Interviewer: The target is dihydroneopterin aldolase from Oceanospirillales, a folate pathway enzyme, though the sequence may cover just one domain. What is the site like?

Designer: It is mostly helical, with neighboring loops and a bit of strand, and it mixes charged side chains with hydrophobic patches. The structures and binding effects, however believable, are computed rather than measured.

Interviewer: Here is the target: MTPGHDSRDRIVIRNLQVPTLIGVYDFEREALQTLRMDLTLYTDIRAAGRSDDLADTLNYAAIAEAVVAFGAEARYELLEAFAEALCAELLVRFTADRLDMVLYKDGCIPGARGAELHLTRHRGGQADDRTEN

And here is the starting antibody Fv: VH: DVQLQESGPSLVKPSQTLSLTCSVTGDSVSFGYWSWIRKFPGNRLEYMGYVSYDGSTYYNPSLKSRISITRDTSKNQYYLDLNSVTTEDTATYYCANGSLGYWGQGTLVTVSA VL: DIVLTQSPATLSVTPGNSVSLSCRASQSIENFLHWYQQKSHESPRLLIKYSSVLESGIPSRFRGRGRGTRFRLSINSVETEDFGMYFCQQWLLKSRTFGGGTKLEIK

The predicted pose of the binder on its target:
């Protein structure tokens, strides 16, 4: 089943554009801003590499669509709250063991490219609590 | 909190266009996705389509030549137009948000001569 | 097109007993399946999202399971307010469809 699995196997989605309502200022609550996102989803890719079958891997098109849809529905003020909620959602919806996320909020600091947030979350008991009960 | 309310005619003649309005409060149609669903006699639900934050749409293929979903961000409303109706379009029509977690109360539309 | 088939069409149960409702997809939808309850003269109410995540405010006697093409909704110790229609609904990418429904009625 998992003998020889390289725990570093992963699918990376880079520079995903995510329109969302984000920020605390009045002008930020009146129009969407586009966050940029890098996602890394750790998963065993060996079965898909052998079968050439989409059913054996993470569907990165479905992941990207889920992220964009999440962003369109989200109304968070803090980047941290957005990131926490999105990571929790993705780990429930997809079978990745670990998710690394980098969010970029460009142009929010005068003289800087912007702010960025890095986080890592693992699929754990919180996401799987219902199956135990 | 978020509330949706359908309005429009309760009776439409065959071959005419069914036009409904959804008024949204507690959220903005400029963000997210905004859906129309209908429930036929006999309790079958059909997802009709949505309009998104950028004005793009998805329509159920069974309706694709007859349906239009649009929005007016200044009024915070979105609309359903269903062309060339027949008696088989008689249903209760619901508006709902993208996650289908918030629904309007529904409006019964009867298509009859 | 993704078709959702619910069974049984009608399920009769005595309050206090437990039931399980089935939903089958014509192709894999991962866990992108949601469950709704609709009582007479009411709008549908979301019970469970993503196959197994209980919506806020929904009693813990409701549980969802499944992935791929086979899904189940369980109600442990059915209460009188649980009678009504139950629908599964999928949304993979842009496509969204409902199952035909299961009527839960008093035995």
């Amino acid at each position: 089943m998992t003998p020889g699995h390289d725990s570093r196997d992963r699918i990376v989605i880079r520079n995903l554009q995510v329109p969302t309502l984000i920020g605390v200022y009045d002008f930020e609550r009146e129009a969407l801003q586009t966050l940029r996102m890098d996602l890394t989803l750790y998963t065993d890719i060996r079965a898909a590499g052998r079968s050439d079958d989409l059913a054996d891997t993470l569907n990165y098109a479905a992941i990207a669509e889920a992220v964009v849809a999440f962003g369109a529905e989200a109304r968070y003020e803090l980047l941290e709250a957005f990131a926490e909620a999105l990571c929790a959602e993705l780990l429930v919806r997809f079978t990745a063991d670990r998710l690394d996320m980098v969010l970029y909020k460009d142009g929010c600091i005068p003289g800087a490219r912007g702010a960025e947030l890095h986080l890592t979350r693992h699929r754990g008991g919180q996401a799987d609590d219902r199956t135990e009960n | 909190d978020v509330q949706l309310q359908e309005s429009g005619p309760s009776l439409v003649k065959p071959s005419q266009t069914l036009s409904l309005t959804c008024s949204v409060t507690g959220d903005s149609v400029s963000f997210g996705y905004w859906s129309w669903i209908r429930k036929f006699p006999g309790n079958r639900l059909e997802y009709m389509g949505y309009v998104s934050y950028d004005g793009s749409t998805y329509y159920n293929p069974s309706l694709k030549s007859r349906i239009s979903i649009t929005r007016d961000t200044s009024k915070n409303q979105y609309y359903l137009d269903l062309n060339s109706v027949t008696t088989e379009d008689t249903a209760t029509y619901y508006c709902a948000n993208g996650s289908l977690g918030y629904w309007g109360q529904g409006t019964l539309v009867t298509v009859s001569a | 097109d993704i078709v959702l088939t619910q069974s049984p069409a009608t399920l009769s149960v005595t309050p206090g007993n437990s039931v399980s409702l089935s939903c089958r997809a014509s192709q894999s939808i991962e866990n992108f399946l949601h469950w709704y309850q609709q009582k007479s003269h009411e709008s549908p109410r979301l019970l469970i999202k993503y196959s197994s995540v209980l919506e806020s405010g929904i009693p813990s006697r409701f549980r969802g399971r499944g992935r791929g093409t086979r899904f189940r909704l369980s109600i442990n110790s059915v209460e009188t307010e649980d009678f009504g229609m139950y629908f599964c609904q999928q949304w993979l990418l842009k496509s969204r469809t409902f199952g035909g429904g299961t009527k839960l009625e008093i035995k």

Numbering runs sequentially along each chain. Does light Asn31→Glu reduce binding to the target?

Designer: Yes, it is predicted to. In CDR-L1, Asn31 hydrogen-bonds to the backbone of target Val92 and Arg93 and rests against that arginine. The mutant cannot be placed reliably. Glutamate lacks the amide's hydrogen-bond donor, which may be the problem.

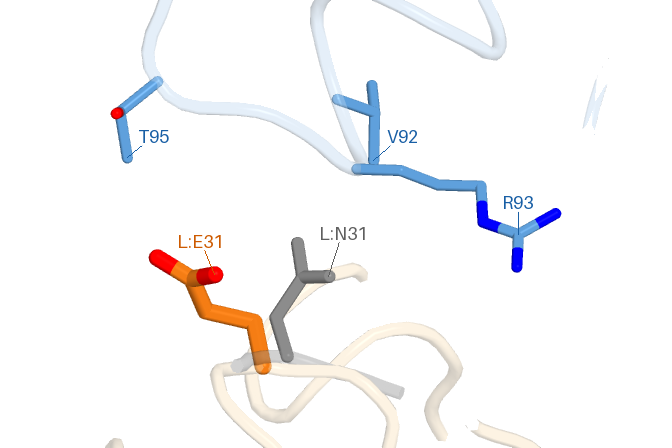
Light Asn31→Glu beside target Val92, Arg93 and Thr95, with the old side chain gray, the new one orange and target residues blue. The close-ups each come from a single predicted structure, whose polar contacts are dashed; some don't hold up in repeat predictions, and the text doesn't count them.

Interviewer: Rank heavy Gly32→Leu against the parent sequence, meaning the best design so far. Which binds more strongly?

Designer: The parent, by a wide predicted margin. This CDR-H1 glycine makes a backbone-to-backbone hydrogen bond with target Ala72. Such a close approach probably leaves no room for leucine, and the mutant's position is uncertain.

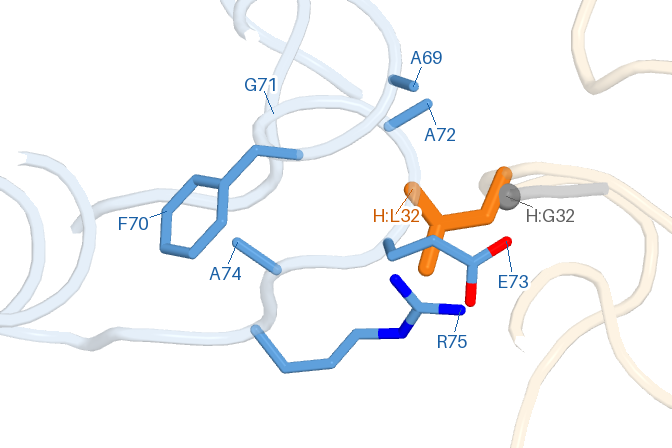
Heavy Gly32→Leu, laid onto the parent's pose, with target Ala69 through Arg75.

Interviewer: True or false: heavy Tyr53→Leu would outperform the parent sequence.

Designer: False, it is expected to underperform. Tyr53, in CDR-H2, lies against target Pro19, Leu32 and Ala72. Leucine yields no dependable binding geometry. It is hydrophobic too, but may lack the reach and flat face to cover that patch.

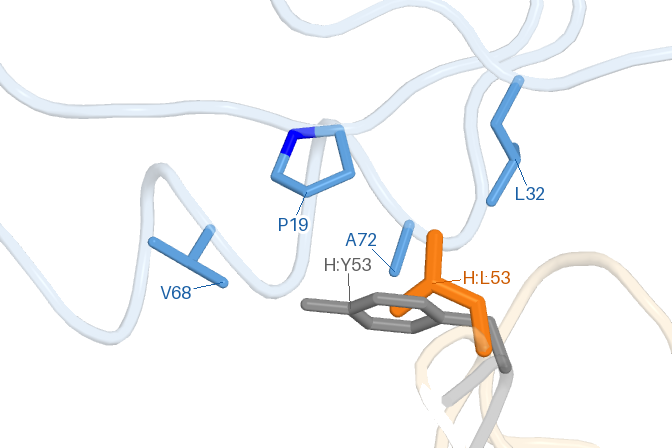
Heavy Tyr53→Leu with target Pro19, Leu32, Val68 and Ala72.

Interviewer: What is the expected affinity change for light Tyr50→Arg?

Designer: A large predicted decrease. This CDR-L2 tyrosine hydrogen-bonds to target Glu89 and Arg93 and nestles against both, as well as Val92. No convincing arrangement emerges with arginine. It could in principle pair with Glu89, but it gives up the ring and would bring positive charge near target Arg93.

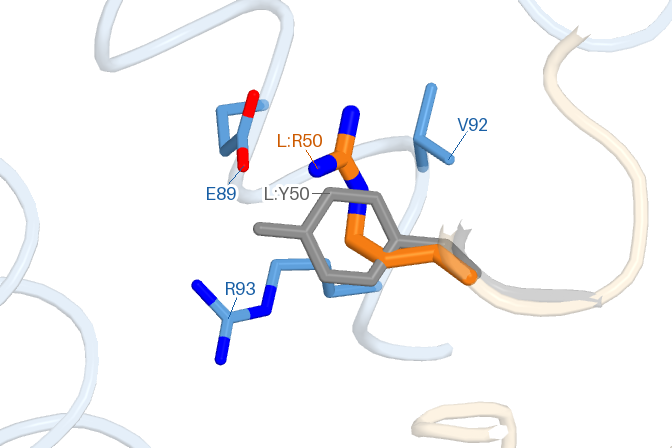
Light Tyr50→Arg, laid onto the parent's pose, with target Glu89, Val92 and Arg93.

Interviewer: Quick question: does light Tyr50→Trp make the antibody bind better?

Designer: Yes, predicted binding goes up, and this mutant becomes the parent sequence. Tryptophan keeps the packing against target Glu89, Val92 and Arg93 without tyrosine's hydrogen bonds. Elsewhere, light Leu93 loses touch with target Glu65. I infer that a broad aromatic surface matters more here than the hydroxyl.

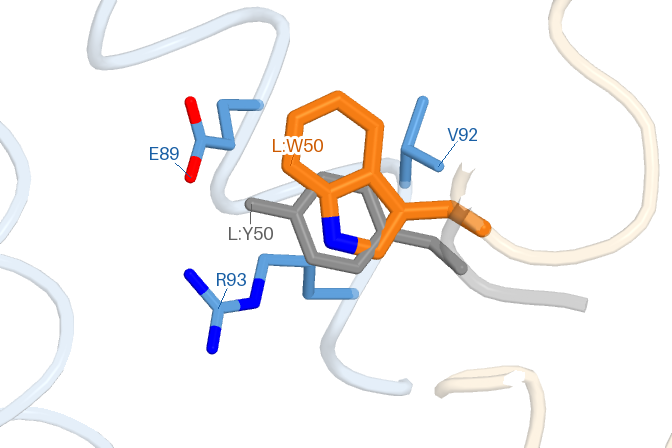
Light Tyr50→Trp with target Glu89, Val92 and Arg93.

Interviewer: Does light Asn31→Phe improve binding, or is it a liability?

Designer: On this parent it is a serious predicted liability. Asn31 still hydrogen-bonds to the backbone of target Val92 and touches Arg93, whereas the mutant has no trustworthy placement. The ring cannot make that bond, and it may be crowded beside light Phe32.

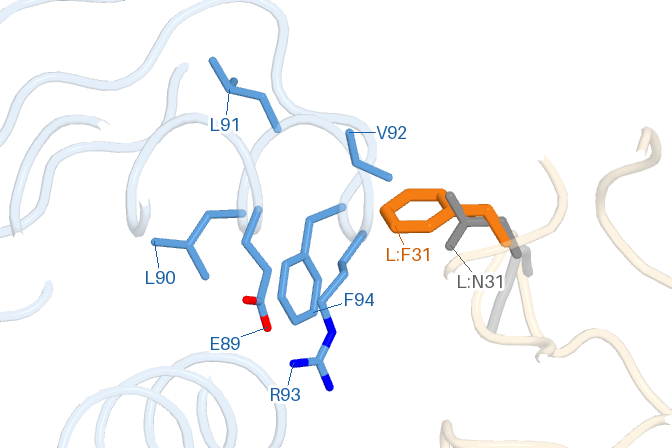
Light Asn31→Phe, laid onto the parent's pose, with target Glu89 through Phe94.

Interviewer: Does light Lys94→Leu reduce binding?

Designer: Yes, sharply, by prediction. This CDR-L3 lysine forms a salt bridge with target Glu65 in the starting design and simply leans on it in the current parent. With leucine, the complex is unresolved. A nonpolar group may suit that acidic neighbor poorly, though so modest a contact hardly explains the size of the drop.

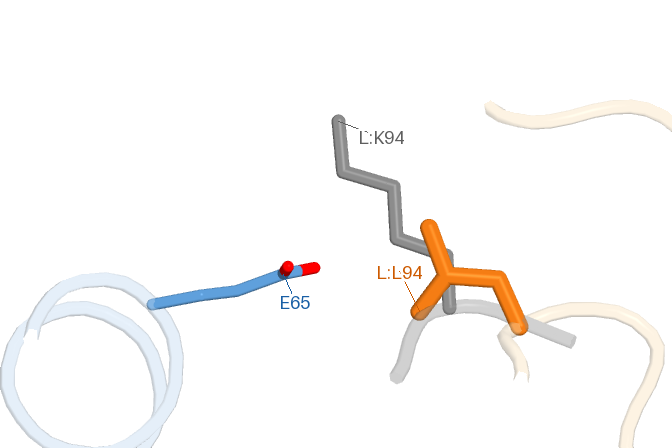
Light Lys94→Leu, laid onto the parent's pose, with target Glu65.

Interviewer: Which binds more strongly, heavy Phe31→Ile or the parent sequence?

Designer: The parent appears far stronger in the predictions. From CDR-H1, Phe31 packs against target Leu21, Ala31, Leu32 and Arg75, a largely hydrophobic spot. The mutant finds no clear seat. Isoleucine is shorter and branches near the backbone, so it probably cannot fill the same space.

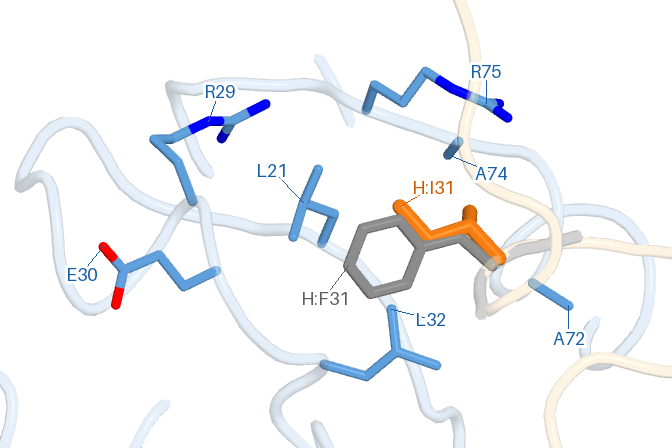
Heavy Phe31→Ile with target residues including Leu21, Leu32 and Arg75.

Interviewer: True or false: heavy Tyr53→Met would outperform the parent sequence.

Designer: False, it is predicted to fall far short. Tyrosine's contacts with target Pro19, Leu32 and Ala72 give way to an uncertain pose. Methionine has more reach than leucine, so the rigid ring itself looks important.

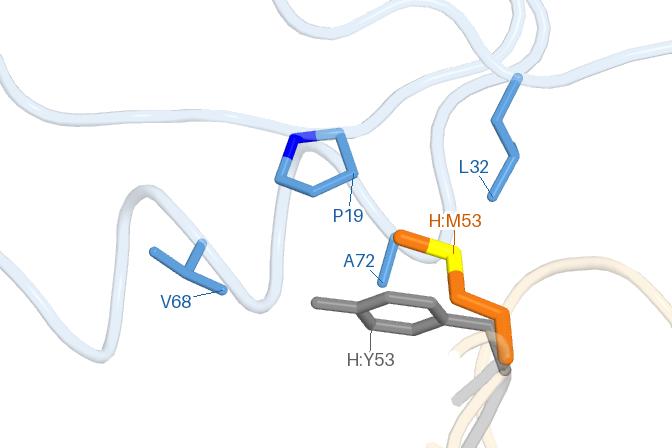
Heavy Tyr53→Met with target Pro19, Leu32, Val68 and Ala72.

Interviewer: What affinity change do you expect for light Phe32→Glu?

Designer: A predicted increase, so this swap joins Trp50 in the parent sequence. The CDR-L1 phenylalanine sits against target Arg93 and Phe94, while glutamate forms a salt bridge with Arg93. Charge pairing seems worth more than the ring's packing, even though light Lys94 loses contact with target Glu65.

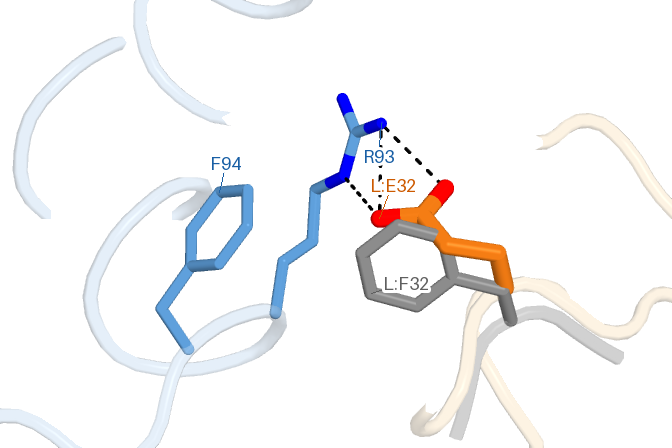
Light Phe32→Glu with target Arg93 and Phe94.

Interviewer: Does light Asn31→Phe make this parent bind better?

Designer: Yes, now predicted binding rises, and the swap is carried forward. Phenylalanine gives up the hydrogen bond to target Val92, keeps touching Arg93 and reaches Arg130. Light Ser52 also meets target Arg130, light Gly66 makes a backbone-to-backbone hydrogen bond with it, and light Arg67 settles against target Thr131.

The only difference from the earlier mutant with this swap is glutamate at light 32. Removing the neighboring ring may make room, or the salt bridge may steady the loop.

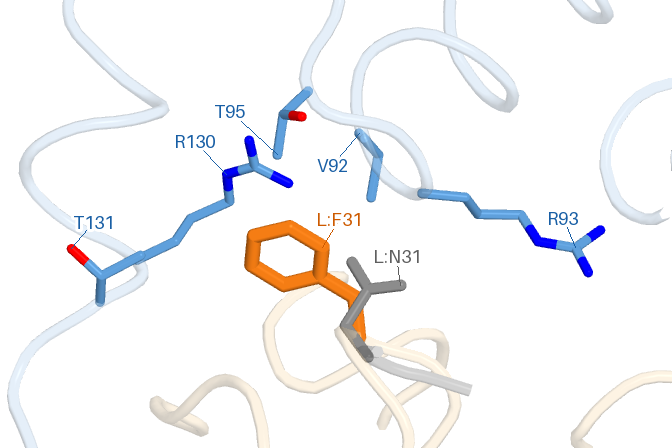
Light Asn31→Phe with target Val92, Arg93, Thr95, Arg130 and Thr131.

Interviewer: Is heavy Tyr53→Gly an improvement or a liability?

Designer: A major liability, as modelled. Where tyrosine covers target Pro19, Leu32 and Ala72, glycine makes no lasting contact. Without a side chain, that hydrophobic patch is presumably left bare.

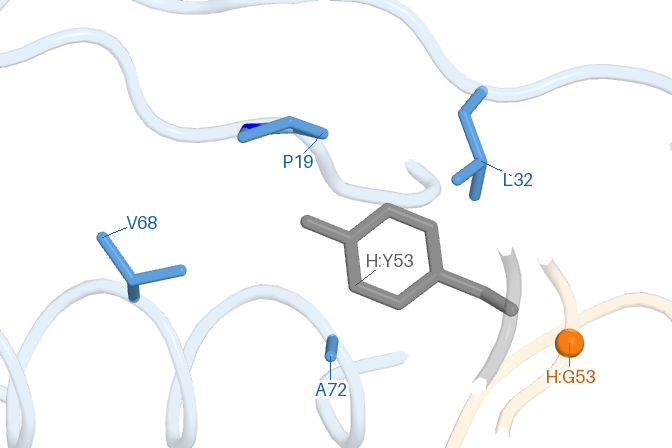
Heavy Tyr53→Gly with target Pro19, Leu32, Val68 and Ala72.

Interviewer: Does heavy Gly32→Asp reduce binding?

Designer: Yes, the predicted loss is large. Glycine's backbone bond to target Ala72 is again at stake, and the mutant cannot be positioned with confidence. Nearby target Glu73 might repel aspartate, but since leucine also fares badly, lack of space is the simpler reading.

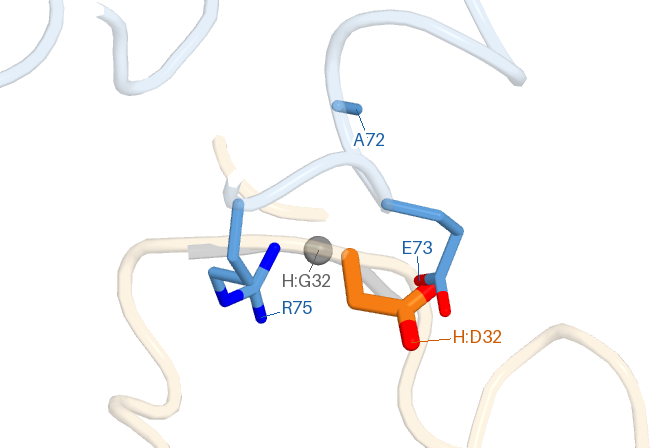
Heavy Gly32→Asp, laid onto the parent's pose, with target Ala72, Glu73 and Arg75.

Interviewer: Rank light Glu32→Tyr against the parent sequence.

Designer: The parent is predicted to bind much more strongly. Tyrosine cannot keep the salt bridge to target Arg93, and no reliable pose results. It also puts rings at both light 31 and 32, a combination that does poorly with two phenylalanines as well.

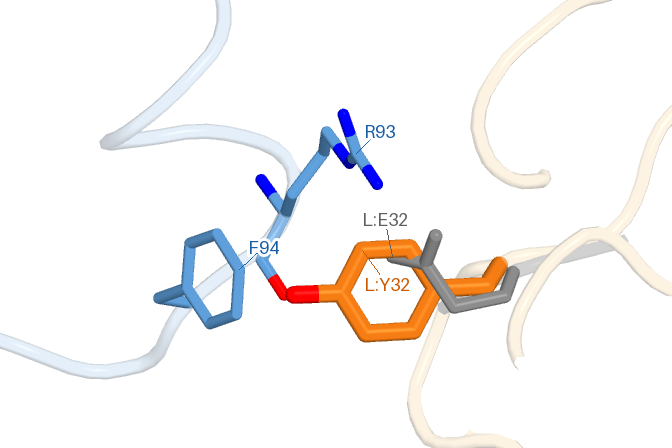
Light Glu32→Tyr, laid onto the parent's pose, with target Arg93 and Phe94.

Interviewer: True or false: light Phe31→Ile would outperform the parent sequence.

Designer: False, it is expected to bind more weakly. Phenylalanine spans target Arg93 and Arg130, whereas isoleucine touches Val92 and Arg93. Light Trp50 regains contact with target Val92, but light Ser52 loses Arg130. Light Arg67 leaves target Thr131 for Arg130, bringing like charges together. The ring seems better at holding this edge of the interface in place.

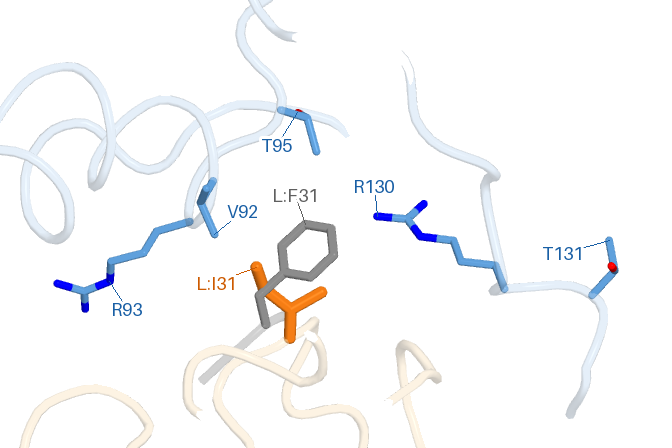
Light Phe31→Ile with target Val92, Arg93, Thr95, Arg130 and Thr131.

Interviewer: What is the expected affinity change for heavy Trp34→Glu?

Designer: A steep predicted decrease. Trp34, in CDR-H1, only grazes target Arg75. Glutamate forms no persistent contact, let alone a salt bridge, and light Arg67 loses target Thr131. Those small changes don't account for the result. The tryptophan may support the loop from within.

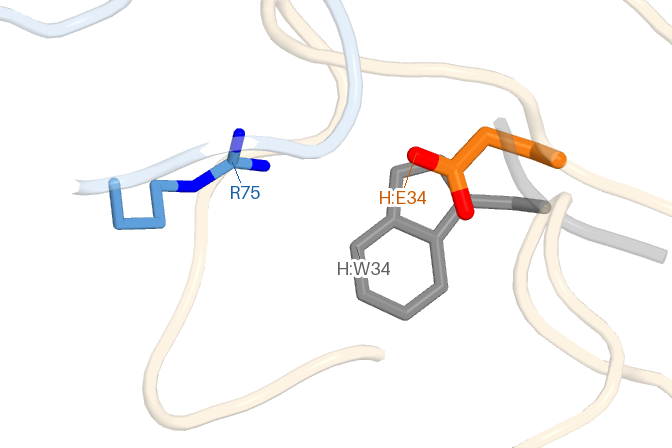
Heavy Trp34→Glu with target Arg75.

Interviewer: Does heavy Ser99→Asp make the antibody bind better?

Designer: No, it is predicted to bind far worse. This CDR-H3 serine just brushes target Glu73, and aspartate holds no stable contact. The antibody shifts, with heavy Tyr53 losing target Pro19 and light Arg67 losing target Thr131. Repulsion from Glu73 is a plausible cause.

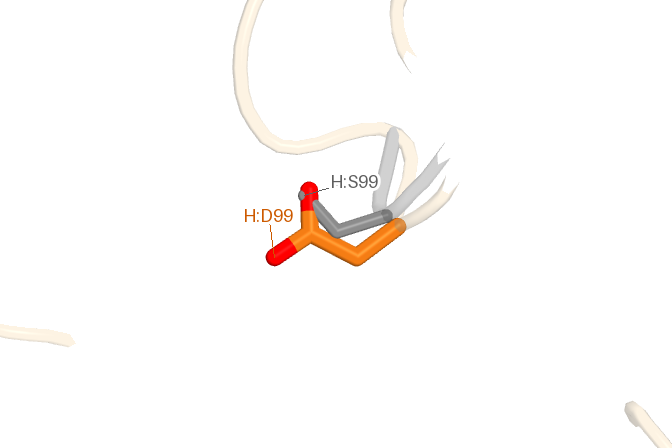
Heavy Ser99→Asp, with the old binder laid onto the new pose and no target residue close enough to be drawn.

Interviewer: Which design comes out best overall?

Designer: The one with light Asn31→Phe + Phe32→Glu + Tyr50→Trp and an unchanged heavy chain. Its predicted binding is far better than the starting design's, and its interface is modelled with confidence.

Its sequence is: VH: DVQLQESGPSLVKPSQTLSLTCSVTGDSVSFGYWSWIRKFPGNRLEYMGYVSYDGSTYYNPSLKSRISITRDTSKNQYYLDLNSVTTEDTATYYCANGSLGYWGQGTLVTVSA VL: DIVLTQSPATLSVTPGNSVSLSCRASQSIEFELHWYQQKSHESPRLLIKWSSVLESGIPSRFRGRGRGTRFRLSINSVETEDFGMYFCQQWLLKSRTFGGGTKLEIK

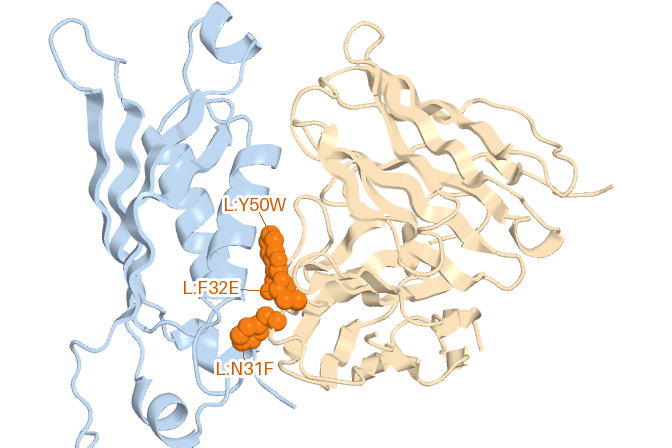
The whole final complex, with the target pale blue, the binder pale orange and side chains that differ from the start shown as orange spheres.

Interviewer: So what does this target want from a binder?

Designer: On the heavy chain, the predictions favor aromatic rings on the hydrophobic patches: Phe31 against target Leu21, Ala31 and Leu32, and Tyr53 against Pro19, Leu32 and Ala72. Glycine at heavy 32 lets the backbone bond to target Ala72. Heavy Tyr33 lies along target Ala69, Ala72 and Glu73, and heavy Asp27 pairs with target Arg75, though neither is tested by a swap.

On the light chain, they favor surrounding target Arg93 with a broad ring at 50, glutamate at 32 and, given that glutamate, phenylalanine at 31. That ring also reaches target Arg130. In the same model, light framework residues Arg65, Gly66 and Arg67 engage target Asp129 through Glu132, including a salt bridge from Arg65 to Glu132.

They disfavor trading those rings for aliphatic side chains, adding bulk at heavy 32, and placing aromatics at both light 31 and 32. Arginine at light 50, leucine at light 94 and acids at heavy 34 or 99 also fare badly, so neither a nearby opposite charge nor a slight existing contact makes a swap safe.